Client: My target is the large ribosomal subunit protein eL22B from Dictyostelium discoideum. Where does my nanobody sit on it?

Target: MPNVQKTVVKKSHKFVIDCTAPAGKIVDVAAFEKYLHDRIKVDNKVSNLGSNVVISKDKSKIIINTTIPFSKRYLKYLTKKFLKFKQIRDFLRVVATTKNTYELRYFNIGDSESQE

Starting nanobody: QVQLQESGGGLVQAGGSLRLSCTTSGRTSILAILSWFRQAPGEEREFVGAILLGVDELYYADSVKGRFTISRDNAKNTFYLQMNSLKTEDTAVYYCAARPRLGYSSDGRYAYWGQGTQVTVSS

Modelled complex:
């Protein structure tokens, strides 16, 4: 029987968390980057990113590049936890803007007729 | 239940100053944001400025930035709007408003409003 060697095509995934609105005011982007670095689990272990998950910062945007399967929904979950940890959840929503991007938006601070 | 009461409105000449007060009472611990809005006759209500409670960050509409200042006195449960360099276009009824923490409201709405105080700026 010939051995069938499965060629696993490495998928590269890029995710963005855009913190532009709250950066420098109520969100410390460096602290958020570190939080994600420390809290993202690989092989069910925190702080186990290696080369499989690379977190970087471009001004007020956090860039997550992966070579392993990675859930955008997991990033939303961790982002919400960070906001709650910093006691700023009441002011910010985590909004999906593209298939690979979340944006932190204020809860319509200046809108007397709020929209969810 | 939260109650808001504005005071300090009146007539002032252009270039002058006026300080508005908003006294909060009732279950104020559920509040997340305190804000000032204003409405001139025939116009939509306009955001003036806000303070995000807990983190104490301030936000202002561009039209008032540099001229208006928001502050609080927690001992008096009072929220202030100091208005300097007043212009005739600042003439409006001014409202204080409060947005509760998530879980205490219909998510992101200003649920509590004062009755308003008139500010009139004459030339």
């Amino acid at each position: 029987m010939p051995n069938v060697q499965k060629t696993v095509v490495k998928k590269s995934h890029k995710f963005v968390i855009d913190c532009t609105a709250p950066a420098g005011k109520i969100v410390d982007v460096a602290a958020f980057e570190k939080y994600l670095h420390d809290r993202i689990k690989v092989d069910n272990k925190v702080s186990n990113l290696g080369s499989n998950v690379v977190i970087s910062k471009d001004k007020s945007k956090i860039i997550i590049n992966t070579t392993i399967p990675f859930s955008k929904r997991y990033l939303k979950y961790l982002t919400k936890k960070f906001l709650k940890f910093k006691q700023i959840r009441d002011f910010l929503r985590v909004v999906a803007t593209t298939k690979n991007t979340y944006e932190l938006r204020y809860f319509n601070i200046g809108d007397s007729e709020s929209q969810e | 239940q939260v109650q808001l009461q504005e005071s300090g409105g009146g007539l002032v000449q252009a270039g002058g100053s006026l300080r508005l007060s908003c006294t909060t009472s009732g279950r104020t611990s559920i509040l997340a944001i305190l804000s000032w809005f204003r409405q001139a006759p025939g116009e939509e209500r306009e955001f003036v400025g806000a303070i995000l409670l807990g983190v104490d960050e301030l936000y202002y509409a561009d039209s008032v930035k540099g001229r208006f200042t928001i502050s609080r006195d927690n001992a008096k449960n009072t929220f202030y709007l100091q208005m300097n360099s007043l212009k005739t276009e600042d003439t409006a009824v001014y409202y204080c408003a409060a947005r509760p923490r998530l879980g205490y409201s219909s998510d992101g709405r200003y649920a509590y409003w004062g009755q308003g105080t008139q500010v009139t700026v004459s030339s």

Consultant: Mostly on loops, around target I26, D90, F91 and the stretch following Y106. Numbering is sequential along each chain, with no antibody scheme. All structures and binding changes here are computed predictions, not observations.

Client: Predict the consequence of A50L, L53E, V55M and D107N for target engagement.

Consultant: Binder V55 rests against target I26 and F91, A50 grazes I109, L53 grazes F91, and D107 has no steady partner. Engagement is predicted to be far weaker, so the start remains the working design. M55 adds target I88 and L50 presses on I109, but binder F47 and L52 lose I109, perhaps crowded out.

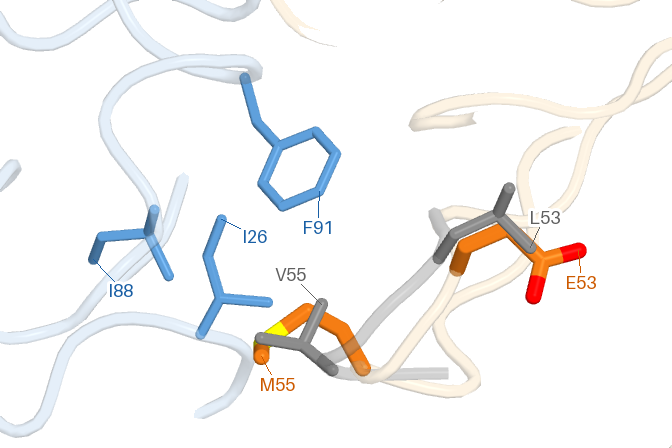
V55M and L53E beside target I26, I88 and F91, with old side chains gray, new ones orange and target residues blue. Throughout, dashed lines are the polar contacts of just the one model drawn; a bond that most other predictions lack is treated as absent in the text.

Client: Imagine a mutant differing only by S29D, G54S, L58T and D107P. How would its affinity compare?

Consultant: Of these, only L58 reaches the target, brushing K25. Predicted affinity is higher, and this becomes the working design. In CDR2, S54 hydrogen-bonds to the target's Q87 backbone, and T58's backbone bonds to K25. These may anchor the loop, though no mutation is isolated here.

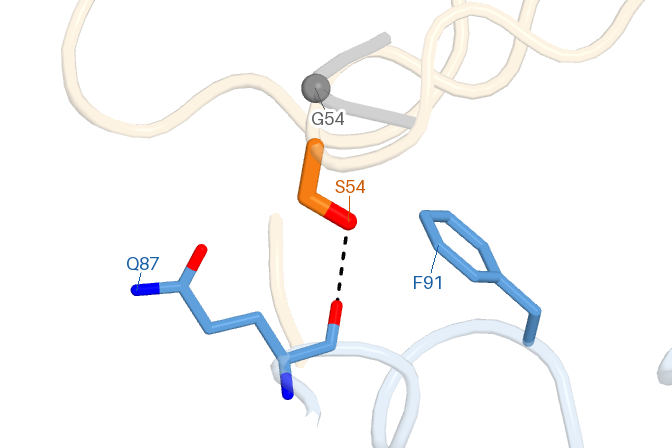
G54S beside target Q87 and F91.

Client: What do A32W, E57W, R99N and L102K do to affinity?

Consultant: Binder A32 touches target D90, E57 meets I26 and salt-bridges K25, and R99 bonds to N108's backbone. L102 lies against R89, D90 and F107, its backbone bonding to D90. The mutations lower predicted affinity sharply. Both tryptophans find contacts, but N99 disengages and K102 only skims D90, suggesting that a loosened CDR3 outweighs the additions.

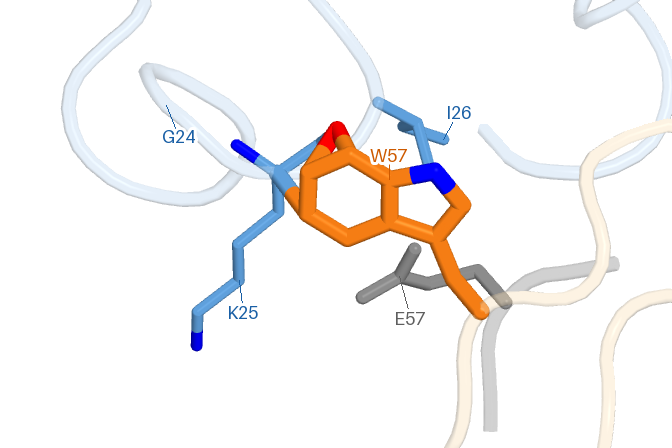
E57W beside target G24, K25 and I26.

Client: Can you tell me how binding shifts, if at all, with A50M, S54N, E57W and L102N?

Consultant: Binder A50 grazes target I109, S54 holds Q87, E57 meets K25 and I26, and L102 spans R89, D90 and F107. Predicted binding shifts far downward. No reliable pose emerges, so contacts cannot explain it, though disturbing two binding loops together is a plausible cause.

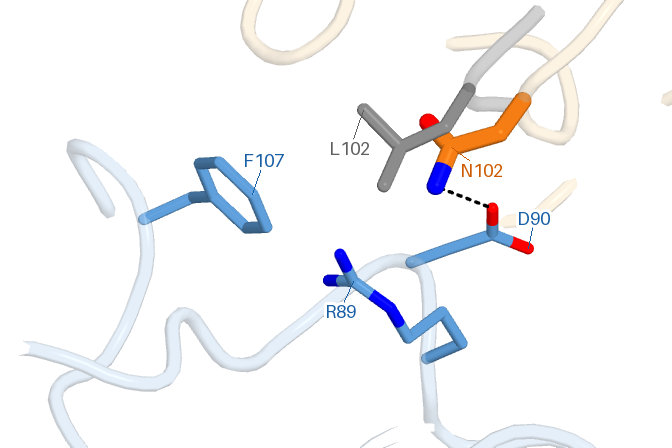
L102N with target R89, D90 and F107.

Client: Would A32K and E57Y disrupt binding?

Consultant: Binder A32 touches target D90, while E57 pairs with K25 beside I26. Yes, modelled binding is severely disrupted. K32 gains a salt bridge to D90, but the one to K25 goes, and binder Y59 loses target K25 and Y106. The bulky Y57 may displace its neighbour.

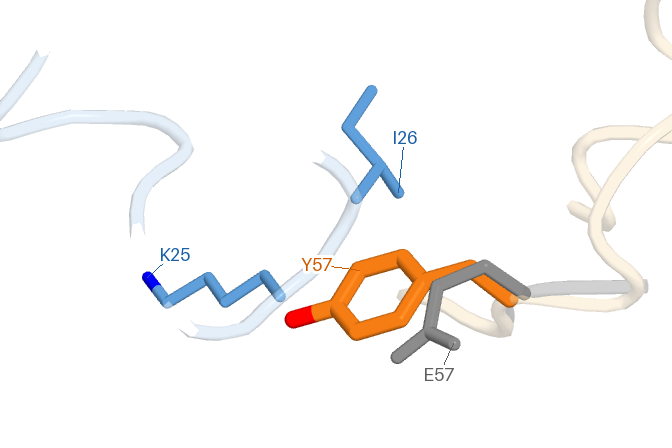
E57Y beside target K25 and I26.

Client: How does the mutant with S54W and V55D stack up against the working design?

Consultant: Binder S54 bonds to target Q87, and V55 lightly brushes I26, I88 and F91. It falls far behind in predicted binding, with no dependable placement. Tryptophan may be too large here, and aspartate poorly suited to that hydrophobic patch.

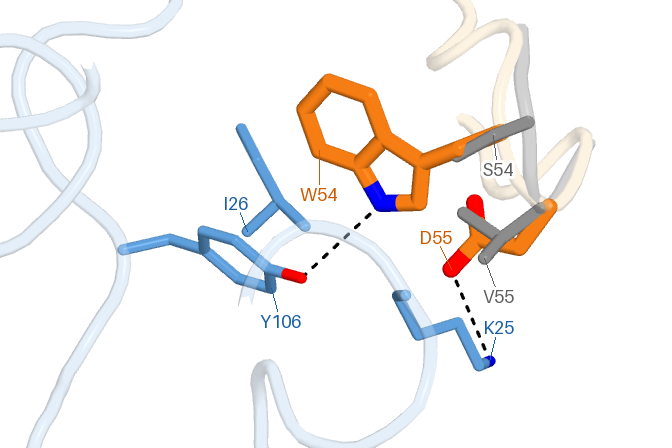
S54W and V55D with target K25, I26 and Y106, the old binder overlaid on the new pose.

Client: Predict what L52F, E57V, S105A and S106T mean for engagement.

Consultant: Binder L52 contacts target I26 and F91, E57 contacts K25 and I26, and neither serine has a steady partner. Expect about the same engagement, so the working design stays. F52 adds target Y106 and I109, while V57 gives up the salt bridge and binder L102 loses F107. Gains and losses may cancel.

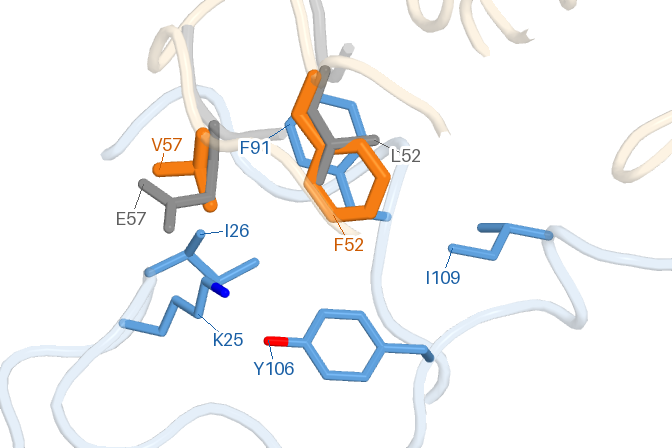
L52F and E57V beside target K25, I26, F91, Y106 and I109.

Client: Imagine only R101I and R109L changed. How would affinity compare?

Consultant: Binder R101 lies against target D90, and R109 against S114. Predicted affinity is far lower, and the pose is uncertain. Removing positive charge near acidic D90 and the target's polar tail could be responsible, but the two mutations cannot be separated.

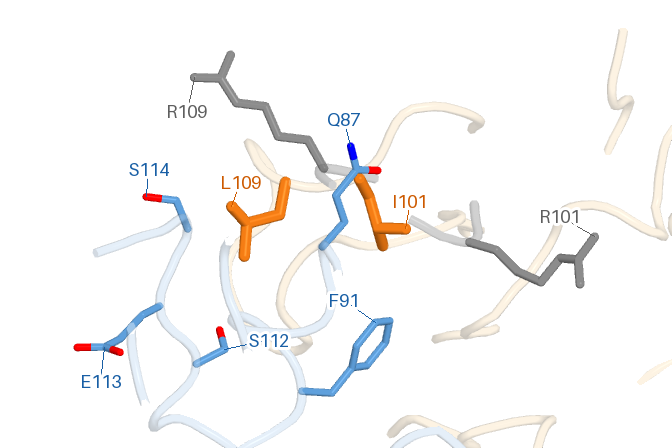
R109L and R101I with target Q87, F91, S112, E113 and S114, the old binder overlaid on the new pose.

Client: What does G108P do to affinity?

Consultant: Binder G108, in CDR3, makes no lasting target contact. The mutation raises predicted affinity and joins the working design. The proline ring settles against target F107, probably adding hydrophobic contact while stiffening a loop that glycine left flexible.

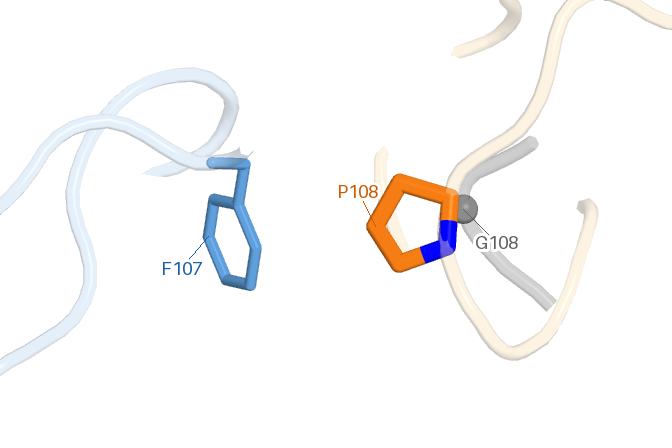
G108P beside target F107.

Client: How does binding shift, if at all, with S54G?

Consultant: Binder S54 touches target Q87 and hydrogen-bonds to its backbone. Computed binding shifts downward, so serine stays. Glycine has no hydroxyl and loses both interactions. This single reversal suggests that S54 contributed to the earlier gain.

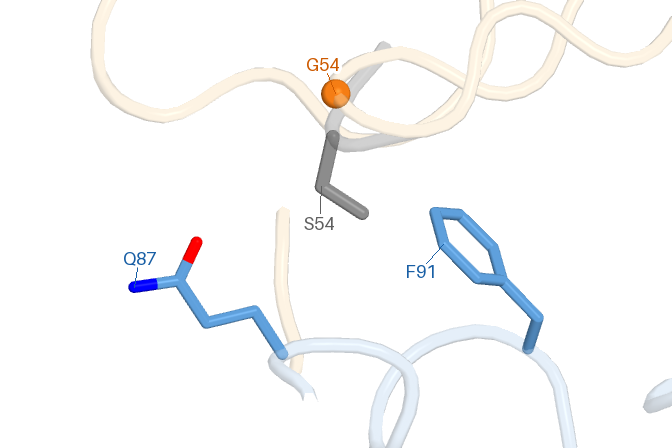
S54G beside target Q87 and F91.

Client: Would E57T, L102P, G103R and P107D disrupt binding?

Consultant: Binder E57 touches target K25 and I26, L102 holds R89, D90 and F107, and the others lack steady partners. Yes, predicted binding weakens. T57 keeps its neighbours, but P102 loses R89 and the backbone bond to D90. Proline has no amide hydrogen to donate, which may contribute.

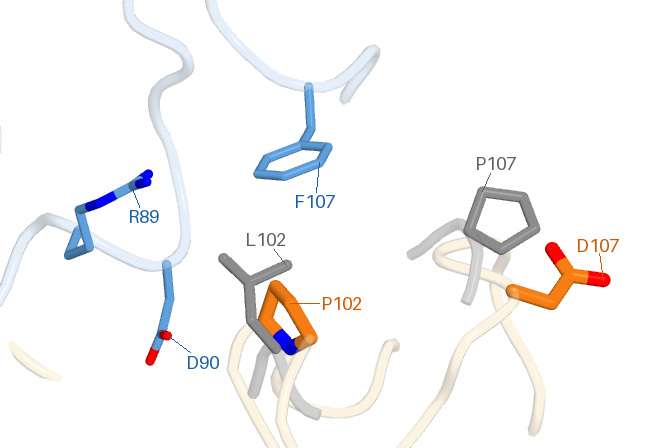
L102P and P107D with target R89, D90 and F107.

Client: How does L102R alone stack up?

Consultant: Binder L102 sits against target R89, D90 and F107. Predicted binding is roughly level, and leucine stays. Arginine preserves those contacts and the backbone bond, despite approaching the like charge of R89. Keeping that arrangement seems to matter more than hydrophobicity.

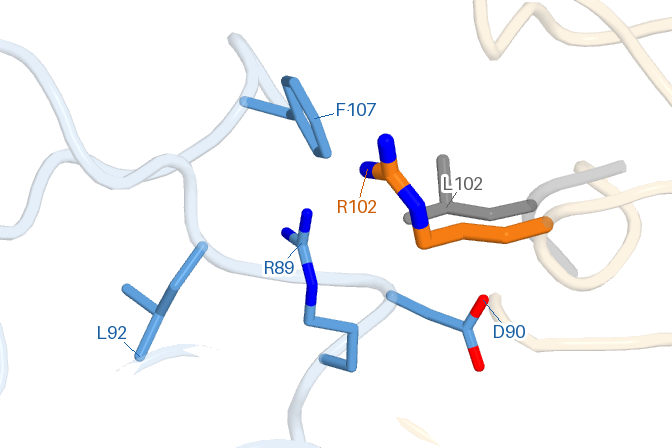
L102R beside target R89, D90, L92 and F107.

Client: Predict the consequence of E57V and S106P.

Consultant: Binder E57 meets target K25 and I26, while S106 has no regular partner. Engagement is predicted to be essentially unchanged, so neither is adopted. V57 retains only I26 and P106 makes no steady contact, suggesting that the glutamate is dispensable.

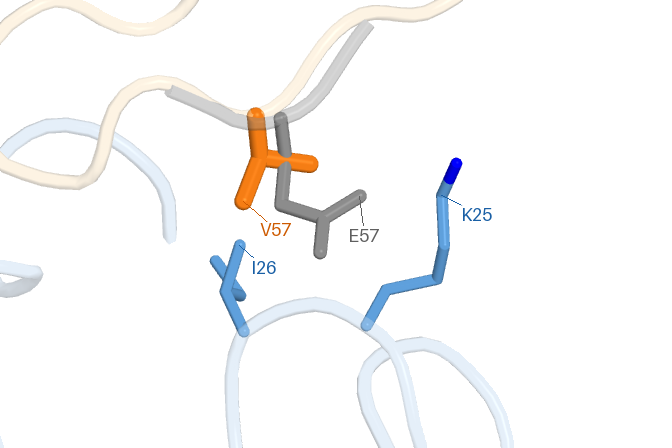
E57V beside target K25 and I26.

Client: Imagine a mutant with D29S, E57V, L102R and P108N. How would its affinity compare?

Consultant: Binder D29 has no steady contact, E57 meets target K25 and I26, L102 spans R89, D90 and F107, and P108 also touches F107. Predicted affinity is far lower, without a trustworthy pose. E57V and L102R are tolerated in other mutants, so losing P108 is a reasonable suspect, though D29S or the combination could matter.

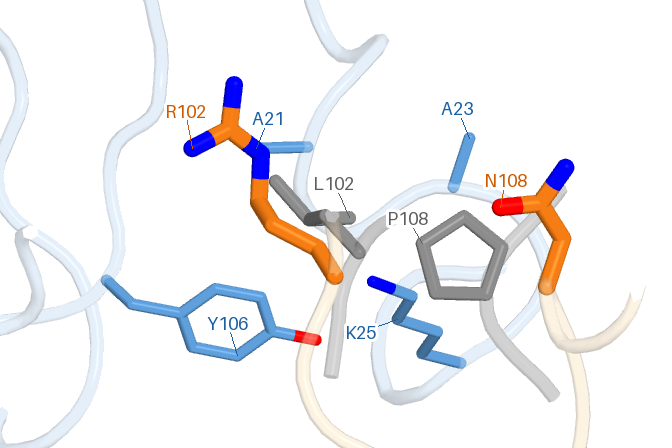
L102R and P108N with target A21, A23, K25 and Y106, the old binder overlaid on the new pose.

Client: What do E57V and G103K do to affinity?

Consultant: Binder E57 touches target K25 and I26, and G103 has no stable contact. They raise predicted affinity, and both enter the working design. V57 rests on I26, while K103 just reaches D90. Attraction between lysine and aspartate may help, but such slight contact does not fully explain the gain.

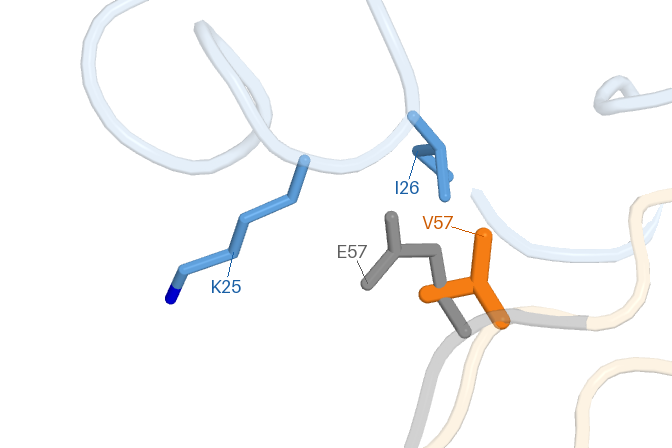
E57V beside target K25 and I26.

Client: Can you tell me how binding shifts with V55I and Y59M?

Consultant: Binder V55 skims target I26, K86, I88 and F91, while Y59 contacts K25, Y106 and I109 and hydrogen-bonds to Y106. Predicted binding hardly shifts, so the working design stands. I55 fits more closely against I26, I88 and F91, and M59 keeps its neighbours without the hydrogen bond, possibly an even trade.

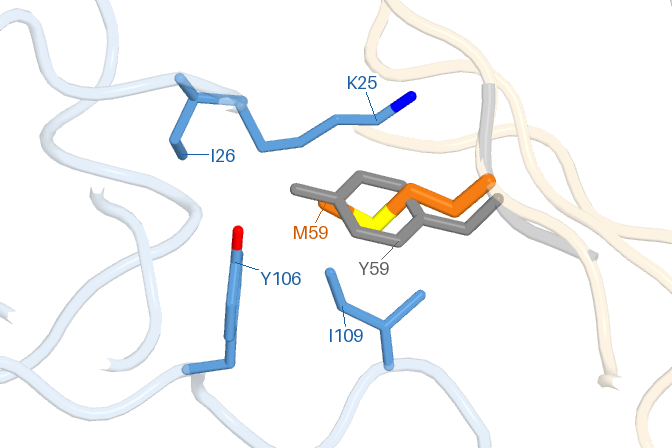
Y59M beside target K25, I26, Y106 and I109.

Client: Which design is best overall?

Consultant: The one carrying S29D, G54S, E57V, L58T, G103K, D107P and G108P. It is predicted to bind far better than the start, with a confidently modelled interface.

Final nanobody: QVQLQESGGGLVQAGGSLRLSCTTSGRTDILAILSWFRQAPGEEREFVGAILLSVDVTYYADSVKGRFTISRDNAKNTFYLQMNSLKTEDTAVYYCAARPRLKYSSPPRYAYWGQGTQVTVSS

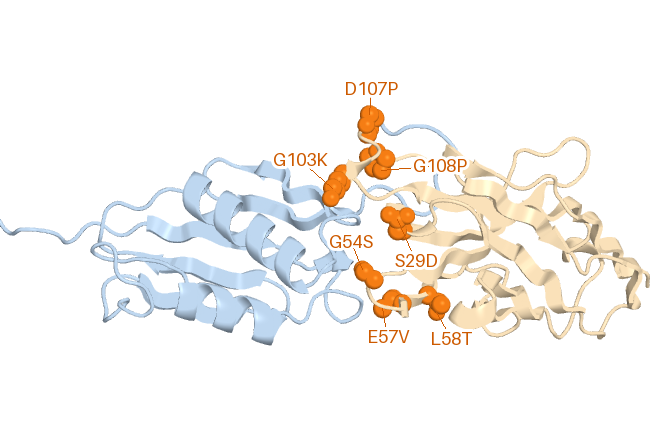
The whole final complex, target pale blue and binder pale orange, with side chains that differ from the start as orange spheres.

Client: What does this target want from a binder?

Consultant: The predictions favor hydrophobic cover for target I26, F91 and I109, supplied by binder I33, F47, L52, V57 and Y59. Around target D90, they favor positive R101 and a residue at 102, leucine or arginine, that preserves the backbone bond. Binder R99 and Y110 add hydrogen bonds to the target backbone at N108 and I109. The clearest individual preferences are a small hydrogen-bonding serine at 54, facing target Q87, and proline at 108, against target F107.

They disfavor glycine at either position. Less certainly, because these mutations come in groups, they argue against larger residues at binder 50, aromatics at 57, aspartate at 55, proline at 102, and replacing the CDR3 arginines. Extra contacts offer little when established ones are lost in exchange.